Nanobody variants against a Sphingobacterium DUF3887 protein

The target is a DUF3887 domain-containing protein from Sphingobacterium: MRTIITILVMVLTNALYAQDTPSATNTSHLDIIHNFINDIANSESRSDVILNKHVWLSDSLDNDMYDYLEASIEEIKLNLSTKNIDEIQYISFQQLPRKETRDIDPEGKPTENMYFLKYKGRQMLAIYIEDNRIASFTLVSKGNRVAHFVTY

The starting binder is a nanobody, numbered sequentially along its chain: EVQLVESGGGLVQPGGSLRLSCAASGRTFSVMAMAWYRQAPGKGRELVAGITALGFKKYADSVKGRFTISRDNAKNTLYLQMNSLRPEDTAVYYCAASEQGFLPGQMRYPDLFDYWGQGTLVTVSS

Predicted complex (target, then binder):
Amino acid sequence: MRTIITILVMVLTNALYAQDTPSATNTSHLDIIHNFINDIANSESRSDVILNKHVWLSDSLDNDMYDYLEASIEEIKLNLSTKNIDEIQYISFQQLPRKETRDIDPEGKPTENMYFLKYKGRQMLAIYIEDNRIASFTLVSKGNRVAHFVTY
Amino acid sequence: EVQLVESGGGLVQPGGSLRLSCAASGRTFSVMAMAWYRQAPGKGRELVAGITALGFKKYADSVKGRFTISRDNAKNTLYLQMNSLRPEDTAVYYCAASEQGFLPGQMRYPDLFDYWGQGTLVTVSS
């Protein structure tokens, strides 16, 4: 679609698009991240299942990195257990102030695929999307006050 | 509502040891990421060591192998065991905590911490 039963859609939302249209770019990324967070917040979900369902893991991923990622999901689970997840703000790289982004080295990754989750004004998690999958949820220090996303 | 109180600082000779403690009040100690920072005269605060809620540790290069961070969730206490102390370790040491938690290896800036203690002075001199 088309565009657009603008009258009907404008009352509620807007302009519909073809199936691989531009409107899906940011909205589908946010849906991917919401689904990831909701699964982590579900106390019955296993961290290994969450990883294999949501995260892009290369065929050559070694066991030490897998264990690190699983431990990282467990840390996020524990952190979310004391939060109201409806209060998490999902902020794109472009929406962040420059003082919060100037110390992130994209390393050639498109910054429009980077999202930052904040709770009560503080960043709690950063996520990089590639090919409609979570390619990284680990924004970590590379030294000298610089951070980067590590993919797997 | 978390209060952090450091203790264990003092005067020590080079090569000596000290153990710092940080007593935390509040209900959420076990889910917080915690860290030790230090500030020497005329310098900014720098990370010394950090520990995640699940116990993953990270150290500044300058202290790795000499300092050990640990936590005791039953006592709501964070520790820093400092061995082989050097004059350049002289600083005020601060305990810090964050309710946001940290992933293993994710220790960046002091402004990510929600709570800070008042500090305890460590002086290393002959």
């Amino acid at each position: 679609m088309r565009t657009i039963i603008t009258i009907l859609v404008m009352v509620l939302t807007n302009a519909l698009y073809a199936q691989d249209t531009p409107s899906a770019t940011n909205t589908s990324h946010l849906d991917i991240i919401h689904n990831f967070i909701n699964d982590i917040a579900n106390s019955e979900s296993r961290s290994d299942v969450i990883l294999n369902k949501h995260v892009w893991l290369s065929d050559s991923l070694d066991n030490d990195m897998y264990d690190y990622l699983e431990a990282s999901i467990e840390e996020i689970k524990l952190n979310l257990s004391t939060k109201n997840i409806d209060e998490i703000q999902y902020i794109s790289f472009q929406q962040l102030p420059r003082k919060e982004t100037r110390d992130i080295d994209p390393e050639g990754k498109p910054t429009e695929n980077m999202y930052f989750l904040k709770y009560k004004g503080r960043q709690m998690l950063a996520i990089y999307i590639e090919d409609n999958r979570i390619a990284s949820f680990t924004l970590v220090s590379k030294g000298n006050r610089v951070a980067h996303f590590v993919t797997y | 509502e978390v209060q952090l109180v450091e203790s264990g600082g003092g005067l020590v000779q080079p090569g000596g040891s000290l153990r710092l403690s940080c007593a935390a009040s509040g209900r959420t100690f076990s889910v917080m990421a915690m860290a030790w920072y230090r500030q020497a005269p005329g310098k900014g605060r720098e990370l010394v060591a950090g520990i995640t809620a699940l116990g993953f540790k990270k150290y500044a290069d300058s202290v790795k192998g000499r300092f050990t961070i640990s936590r005791d969730n039953a006592k709501n206490t964070l520790y820093l065991q400092m061995n082989s102390l050097r004059p350049e370790d002289t600083a005020v040491y601060y305990c810090a905590a964050s309710e946001q938690g940290f992933l293993p290896g994710q220790m960046r800036y002091p402004d990510l911490f929600d709570y800070w203690g008042q500090g305890t002075l460590v002086t290393v001199s002959s």

Every structure and every effect on binding described here is a computational prediction, not a measurement.

Does mutating the binder's leucine 112 to glutamine hurt or help binding to the target? It is predicted to help, and this variant becomes the incumbent, the design against which the next is judged. Position 112 lies in CDR3 and only grazes the target's Arg122 with either side chain, so the contacts do not explain the gain. A polar amide may simply suit the edge of the interface better than a hydrophobic group.

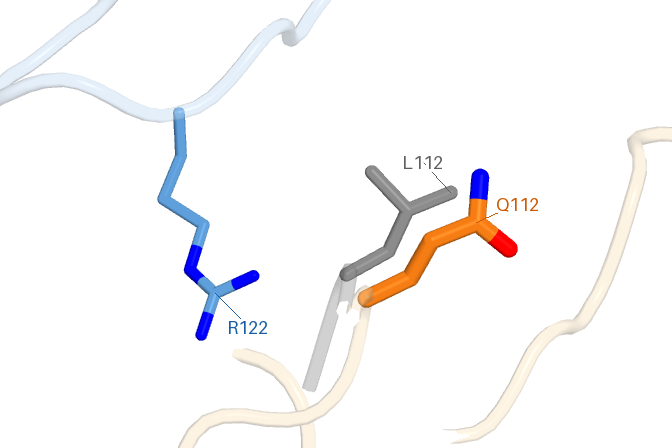
Leucine 112 to glutamine beside target Arg122, with the old side chain in gray, the new one in orange and the target in blue. These views use one predicted model apiece and draw its polar contacts as dashes; the description keeps to bonds found in a majority of the models.

What does valine 31 to leucine do to complex formation? Complex formation is predicted to be disfavored, so the incumbent keeps Val31. This CDR1 residue rests against the target's Leu78 and Thr82, and leucine reaches the same pair. Since both side chains are hydrophobic and the partners are unchanged, the likely difference is shape, with the shorter valine fitting this helical surface more comfortably.

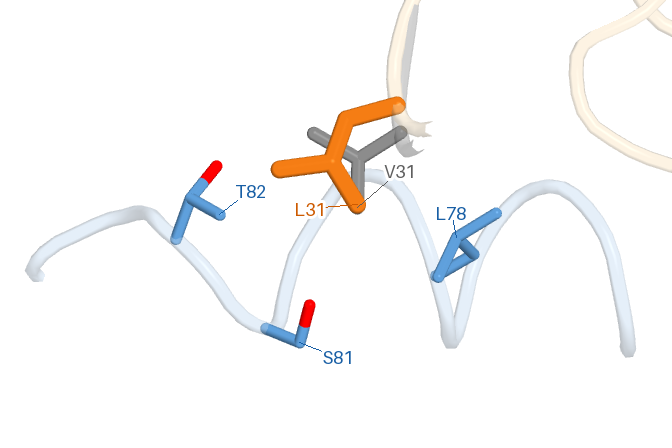
Valine 31 to leucine, with target Leu78, Ser81 and Thr82.

Does glutamine 106 to leucine weaken or strengthen binding? It greatly weakens predicted binding, and the mutation is dropped. The binder's Gln106, in CDR3, makes only light contact with Leu139 and Val140 on a target strand, yet with leucine the nanobody cannot be placed reliably. So slight a contact hardly explains the loss, although an amide can hydrogen-bond to a strand's backbone and a leucine side chain cannot.

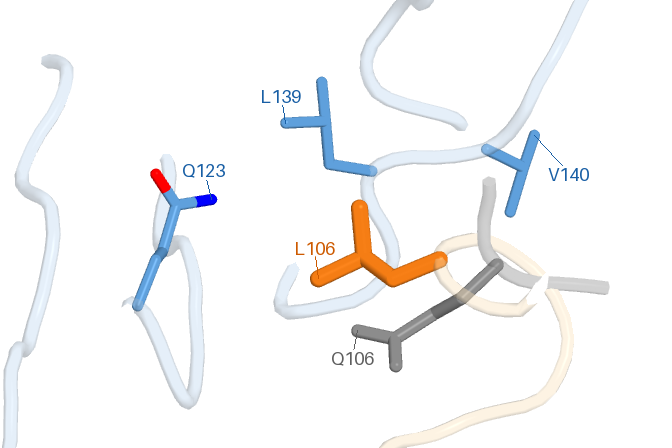
Glutamine 106 to leucine, with target Gln123, Leu139 and Val140.

Is binding hurt or helped by alanine 53 to arginine? It is predicted to be badly hurt, so the binder keeps Ala53. In CDR2, the alanine just brushes the target's Glu75 and Leu78. Arginine forms a salt bridge with Glu75, lies against Leu78 and Asn79, and hydrogen-bonds to Asn79.

However, the nanobody shifts. Its Ser98 and Gln100 gain hydrogen bonds elsewhere, but its Val31 leaves target Thr82, and its Glu99 and Gln100 lose backbone hydrogen bonds to target Lys83 and Asn79. Making room for arginine appears to cost more than the new contacts return.

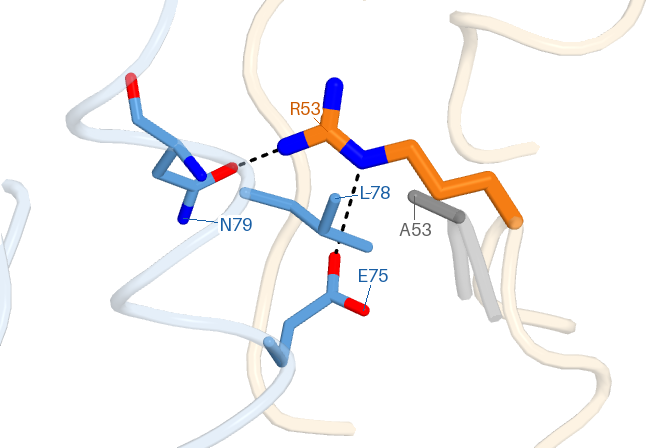
Alanine 53 to arginine, with target Glu75, Leu78 and Asn79.

How does complex formation respond to proline 104 to valine together with phenylalanine 113 to aspartate? It is predicted to be disfavored, and neither CDR3 mutation is kept. The binder's Pro104 sits against target Tyr68 and Glu75, and its backbone hydrogen-bonds to Tyr68. Valine retains only the packing with Tyr68, although the binder's Ala53 and Leu103 pick up contacts with target Glu75. Position 113 skims target Arg122 before and after. The lost proline contacts are a plausible cause, but this variant cannot separate the two mutations.

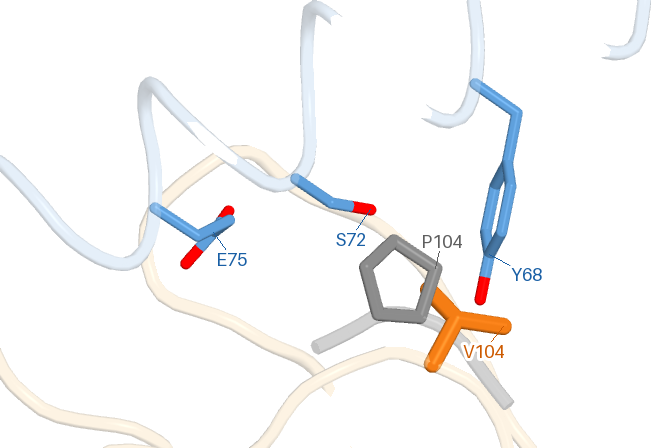
Proline 104 to valine, with target Tyr68, Ser72 and Glu75.

Does threonine 52 to arginine weaken or strengthen binding? Modelled binding is much weaker, and the incumbent stands. Thr52, in the binder's CDR2, nestles against target Glu75 and hydrogen-bonds to it. Arginine might seem a natural partner for a glutamate, but the variant has no dependable binding arrangement. The site probably accommodates a short hydroxyl-bearing side chain and lacks room for a long one.

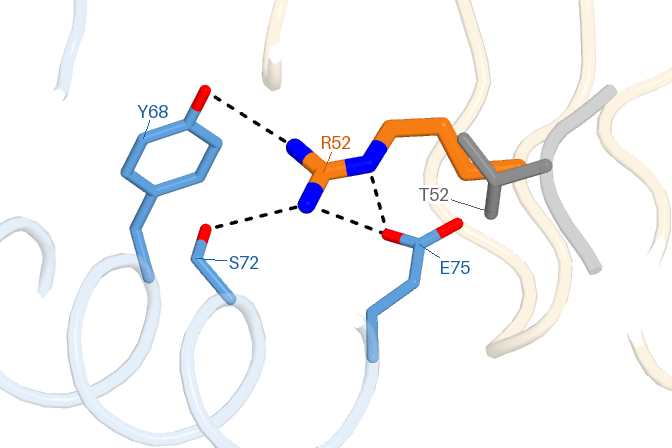
Threonine 52 to arginine, with target Tyr68, Ser72 and Glu75.

Would methionine 107 to glycine hurt or help binding? It is computed to hurt severely, so the binder retains Met107. This CDR3 side chain leans on the target's Ser141, and without it the prediction settles on no convincing complex. Glycine both removes the packing and frees the backbone, so the loss may reflect a looser loop as well as a missing contact.

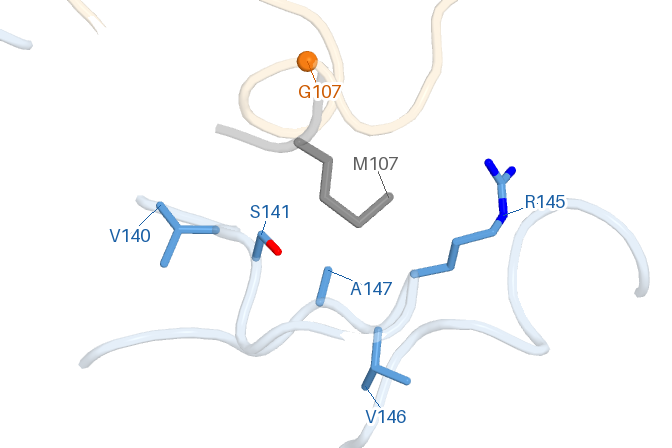
Methionine 107 to glycine, laid onto the incumbent's pose, with target Val140, Ser141 and Arg145.

What is the effect of threonine 52 to histidine on complex formation? It is predicted to be strongly disfavored, and threonine stays. Where the binder's Thr52 has a hydrogen bond and close packing with target Glu75, histidine leaves the nanobody's placement uncertain. Histidine and arginine can both donate hydrogen bonds, so their shared result suggests that size and geometry matter here beyond that ability.

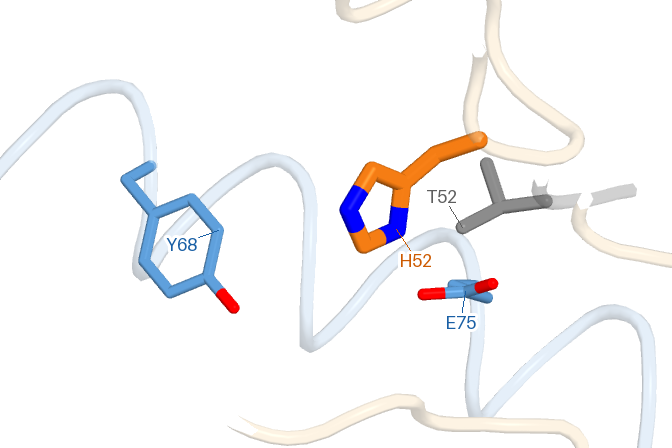
Threonine 52 to histidine, with target Tyr68 and Glu75.

Is binding weaker or stronger with proline 104 to serine? It is predicted to be far weaker, and the incumbent keeps Pro104. Serine still hydrogen-bonds to the target's Tyr68, but gives up proline's packing against Tyr68 and Glu75. This mutation stands alone, so it shows that the position matters. Proline's ring probably supplies both a nonpolar surface and a fixed bend in CDR3, a combination that neither serine nor valine offers.

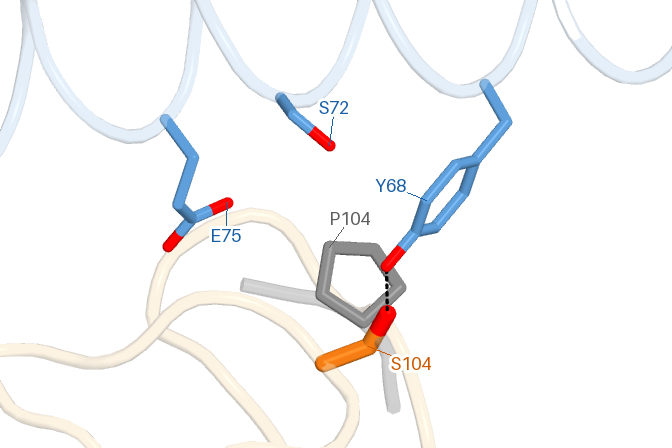
Proline 104 to serine, with target Tyr68, Ser72 and Glu75.

Do lysine 57 to proline and glycine 101 to leucine together hurt or help binding? They are predicted to help, and both join Gln112 in the new incumbent. Position 57, in CDR2, has no lasting contact with the target in either form. In CDR3, Gly101 scarcely meets target Asn79, whereas leucine lies across the target's Glu75, Ile76, Asn79 and Met124.

The binder's Glu99, Gln100 and Asp111 lose backbone hydrogen bonds to target Lys83, Asn79 and Arg122, respectively. Filling the space between helix and strand may outweigh those losses, but the proline could also contribute, so the credit belongs to the pair.

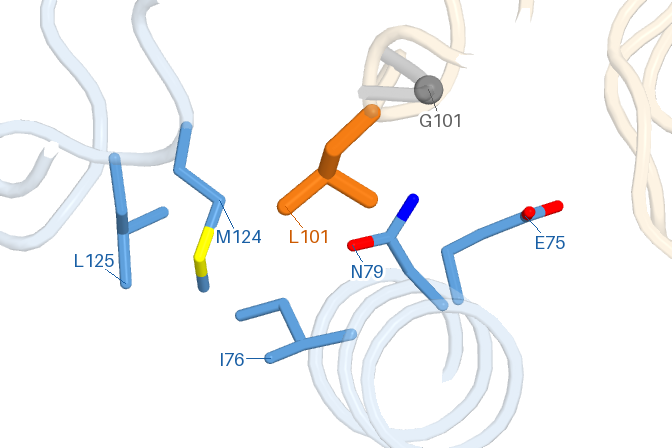
Glycine 101 to leucine, with target Glu75, Ile76, Asn79 and Met124.

What happens to complex formation with leucine 103 to histidine? It is predicted to be disfavored, so the binder keeps Leu103. This CDR3 leucine presses against Ser72 and Ile76 on the target's helix. Histidine instead contacts target Phe137 and Thr138 and hydrogen-bonds to the backbone of Phe137. The new polar bond apparently does not repay the lost packing on the helix.

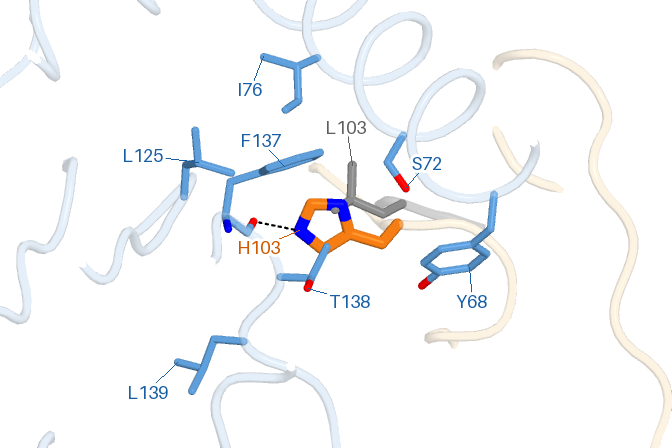
Leucine 103 to histidine, with target Ser72, Ile76, Phe137 and Thr138.

Does leucine 103 to asparagine, combined with tyrosine 109 to tryptophan, weaken or strengthen binding? The pair sharply weakens computed binding and is discarded. Asparagine trades packing against target Ser72 and Ile76 for hydrogen bonds to Tyr68 and Ser72. Further along CDR3, tryptophan keeps tyrosine's contact with target Arg145 and adds target Asp103.

The nanobody also moves. Its Glu99 regains backbone hydrogen bonds, but its Leu101 comes away from target Glu75, Ile76 and Asn79. Lost packing along the helix is a likely cause, though neither mutation can be blamed alone.

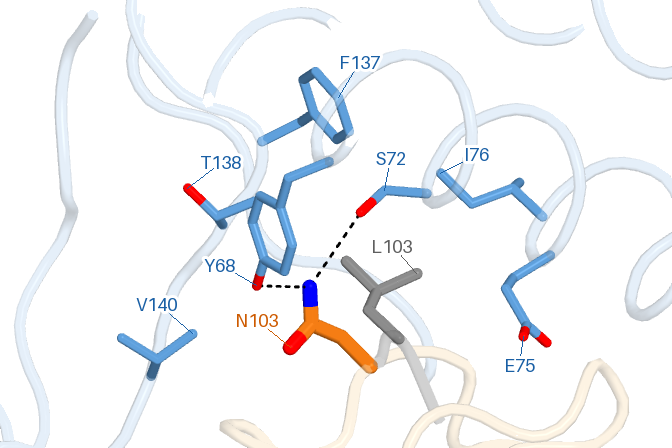
Leucine 103 to asparagine, with target Tyr68, Ser72 and Ile76.

Does leucine 103 to threonine hurt or help binding? It is predicted to hurt a great deal, and the incumbent is unchanged. The shorter threonine still touches target Ser72 but no longer reaches Ile76, while the binder's Glu99 gains a backbone hydrogen bond to target Asn79. Histidine, asparagine and threonine all lose Ile76, which suggests that this hydrophobic contact is what makes leucine valuable.

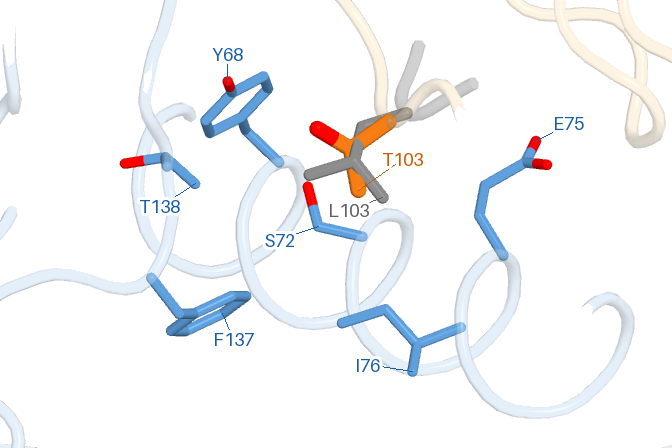
Leucine 103 to threonine, with target Ser72, Glu75 and Ile76.

How does leucine 54 to lysine affect complex formation? It is predicted to be favored, and the incumbent takes on Lys54. Both residues at this CDR2 position lie along the target's Glu74, Glu75 and Leu78, with a backbone hydrogen bond to Glu75, so no new contact accounts for the gain. Lysine's hydrocarbon stem may preserve the packing while its positive charge complements the two glutamates.

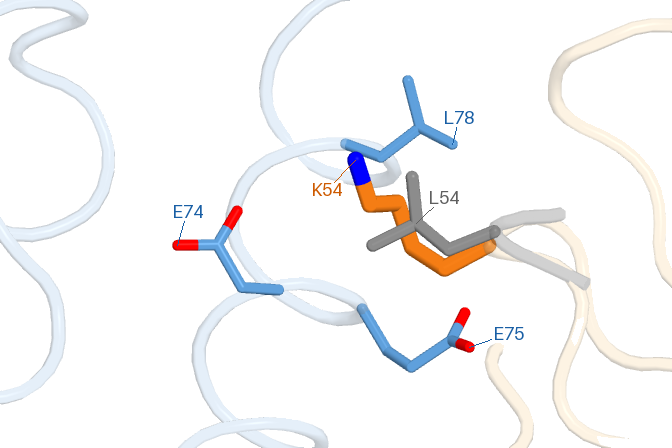
Leucine 54 to lysine, with target Glu74, Glu75 and Leu78.

Does leucine 101 to phenylalanine weaken or strengthen binding? It weakens predicted binding, so the binder keeps Leu101. The ring maintains contact with target Glu75, Ile76 and Asn79 but loses Met124, and the binder's Leu103 parts from target Ile76. Meanwhile, binder Lys54 gains a salt bridge with target Glu74, and binder Gln106 moves its hydrogen bond from the backbone of target Leu139 to that of Ser141. The bulkier ring seems to disturb packing that the two leucines achieve together.

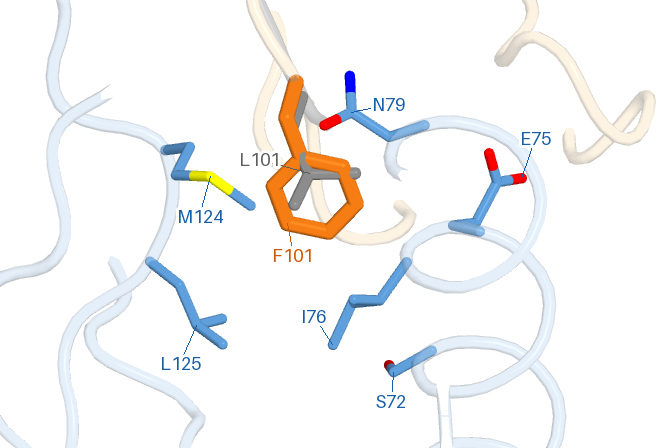
Leucine 101 to phenylalanine, with target Glu75, Ile76, Asn79 and Met124.

The best design overall carries leucine 54 to lysine, lysine 57 to proline, glycine 101 to leucine and leucine 112 to glutamine. Its interface is confidently modelled, and it is predicted to bind far better than the starting nanobody.

Its sequence is: EVQLVESGGGLVQPGGSLRLSCAASGRTFSVMAMAWYRQAPGKGRELVAGITAKGFPKYADSVKGRFTISRDNAKNTLYLQMNSLRPEDTAVYYCAASEQLFLPGQMRYPDQFDYWGQGTLVTVSS

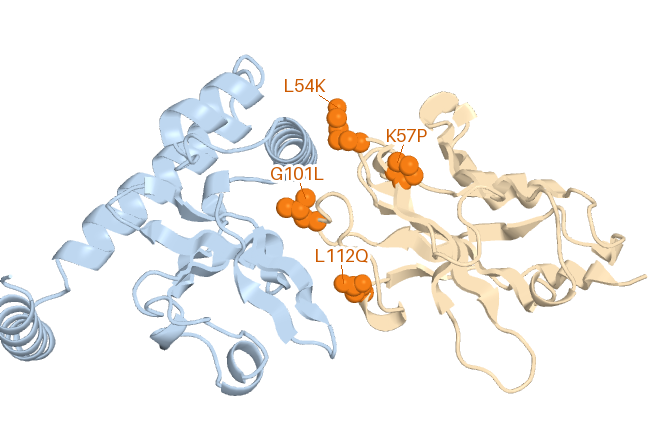
The final complex, with the target in pale blue, the binder in pale orange and the side chains that differ from the start as orange spheres.

Against this target, the predictions favor a binder that covers the helical surface from Tyr68 to Thr82 with closely fitting side chains. In CDR3, that means leucines at 101 and 103 against target Ile76, and proline at 104 against target Tyr68. In CDR2, it means threonine at 52 bonded to target Glu75, a small residue at 53, and lysine at 54 beside the target's glutamates. CDR1 does better with valine than leucine at 31.

Away from the helix, the predictions favor keeping the binder's Gln106 and Met107 along the target strand, with polar glutamine at 112. The binder's Asp111 and Asp114 form salt bridges with target Arg145 and Arg122, though no variant tests them. The changes to avoid are added bulk at binder positions 52, 53 and 101, glycine at 107, and polar replacements at 103 or 104, where hydrogen bonds appear to be a poor substitute for snug nonpolar packing.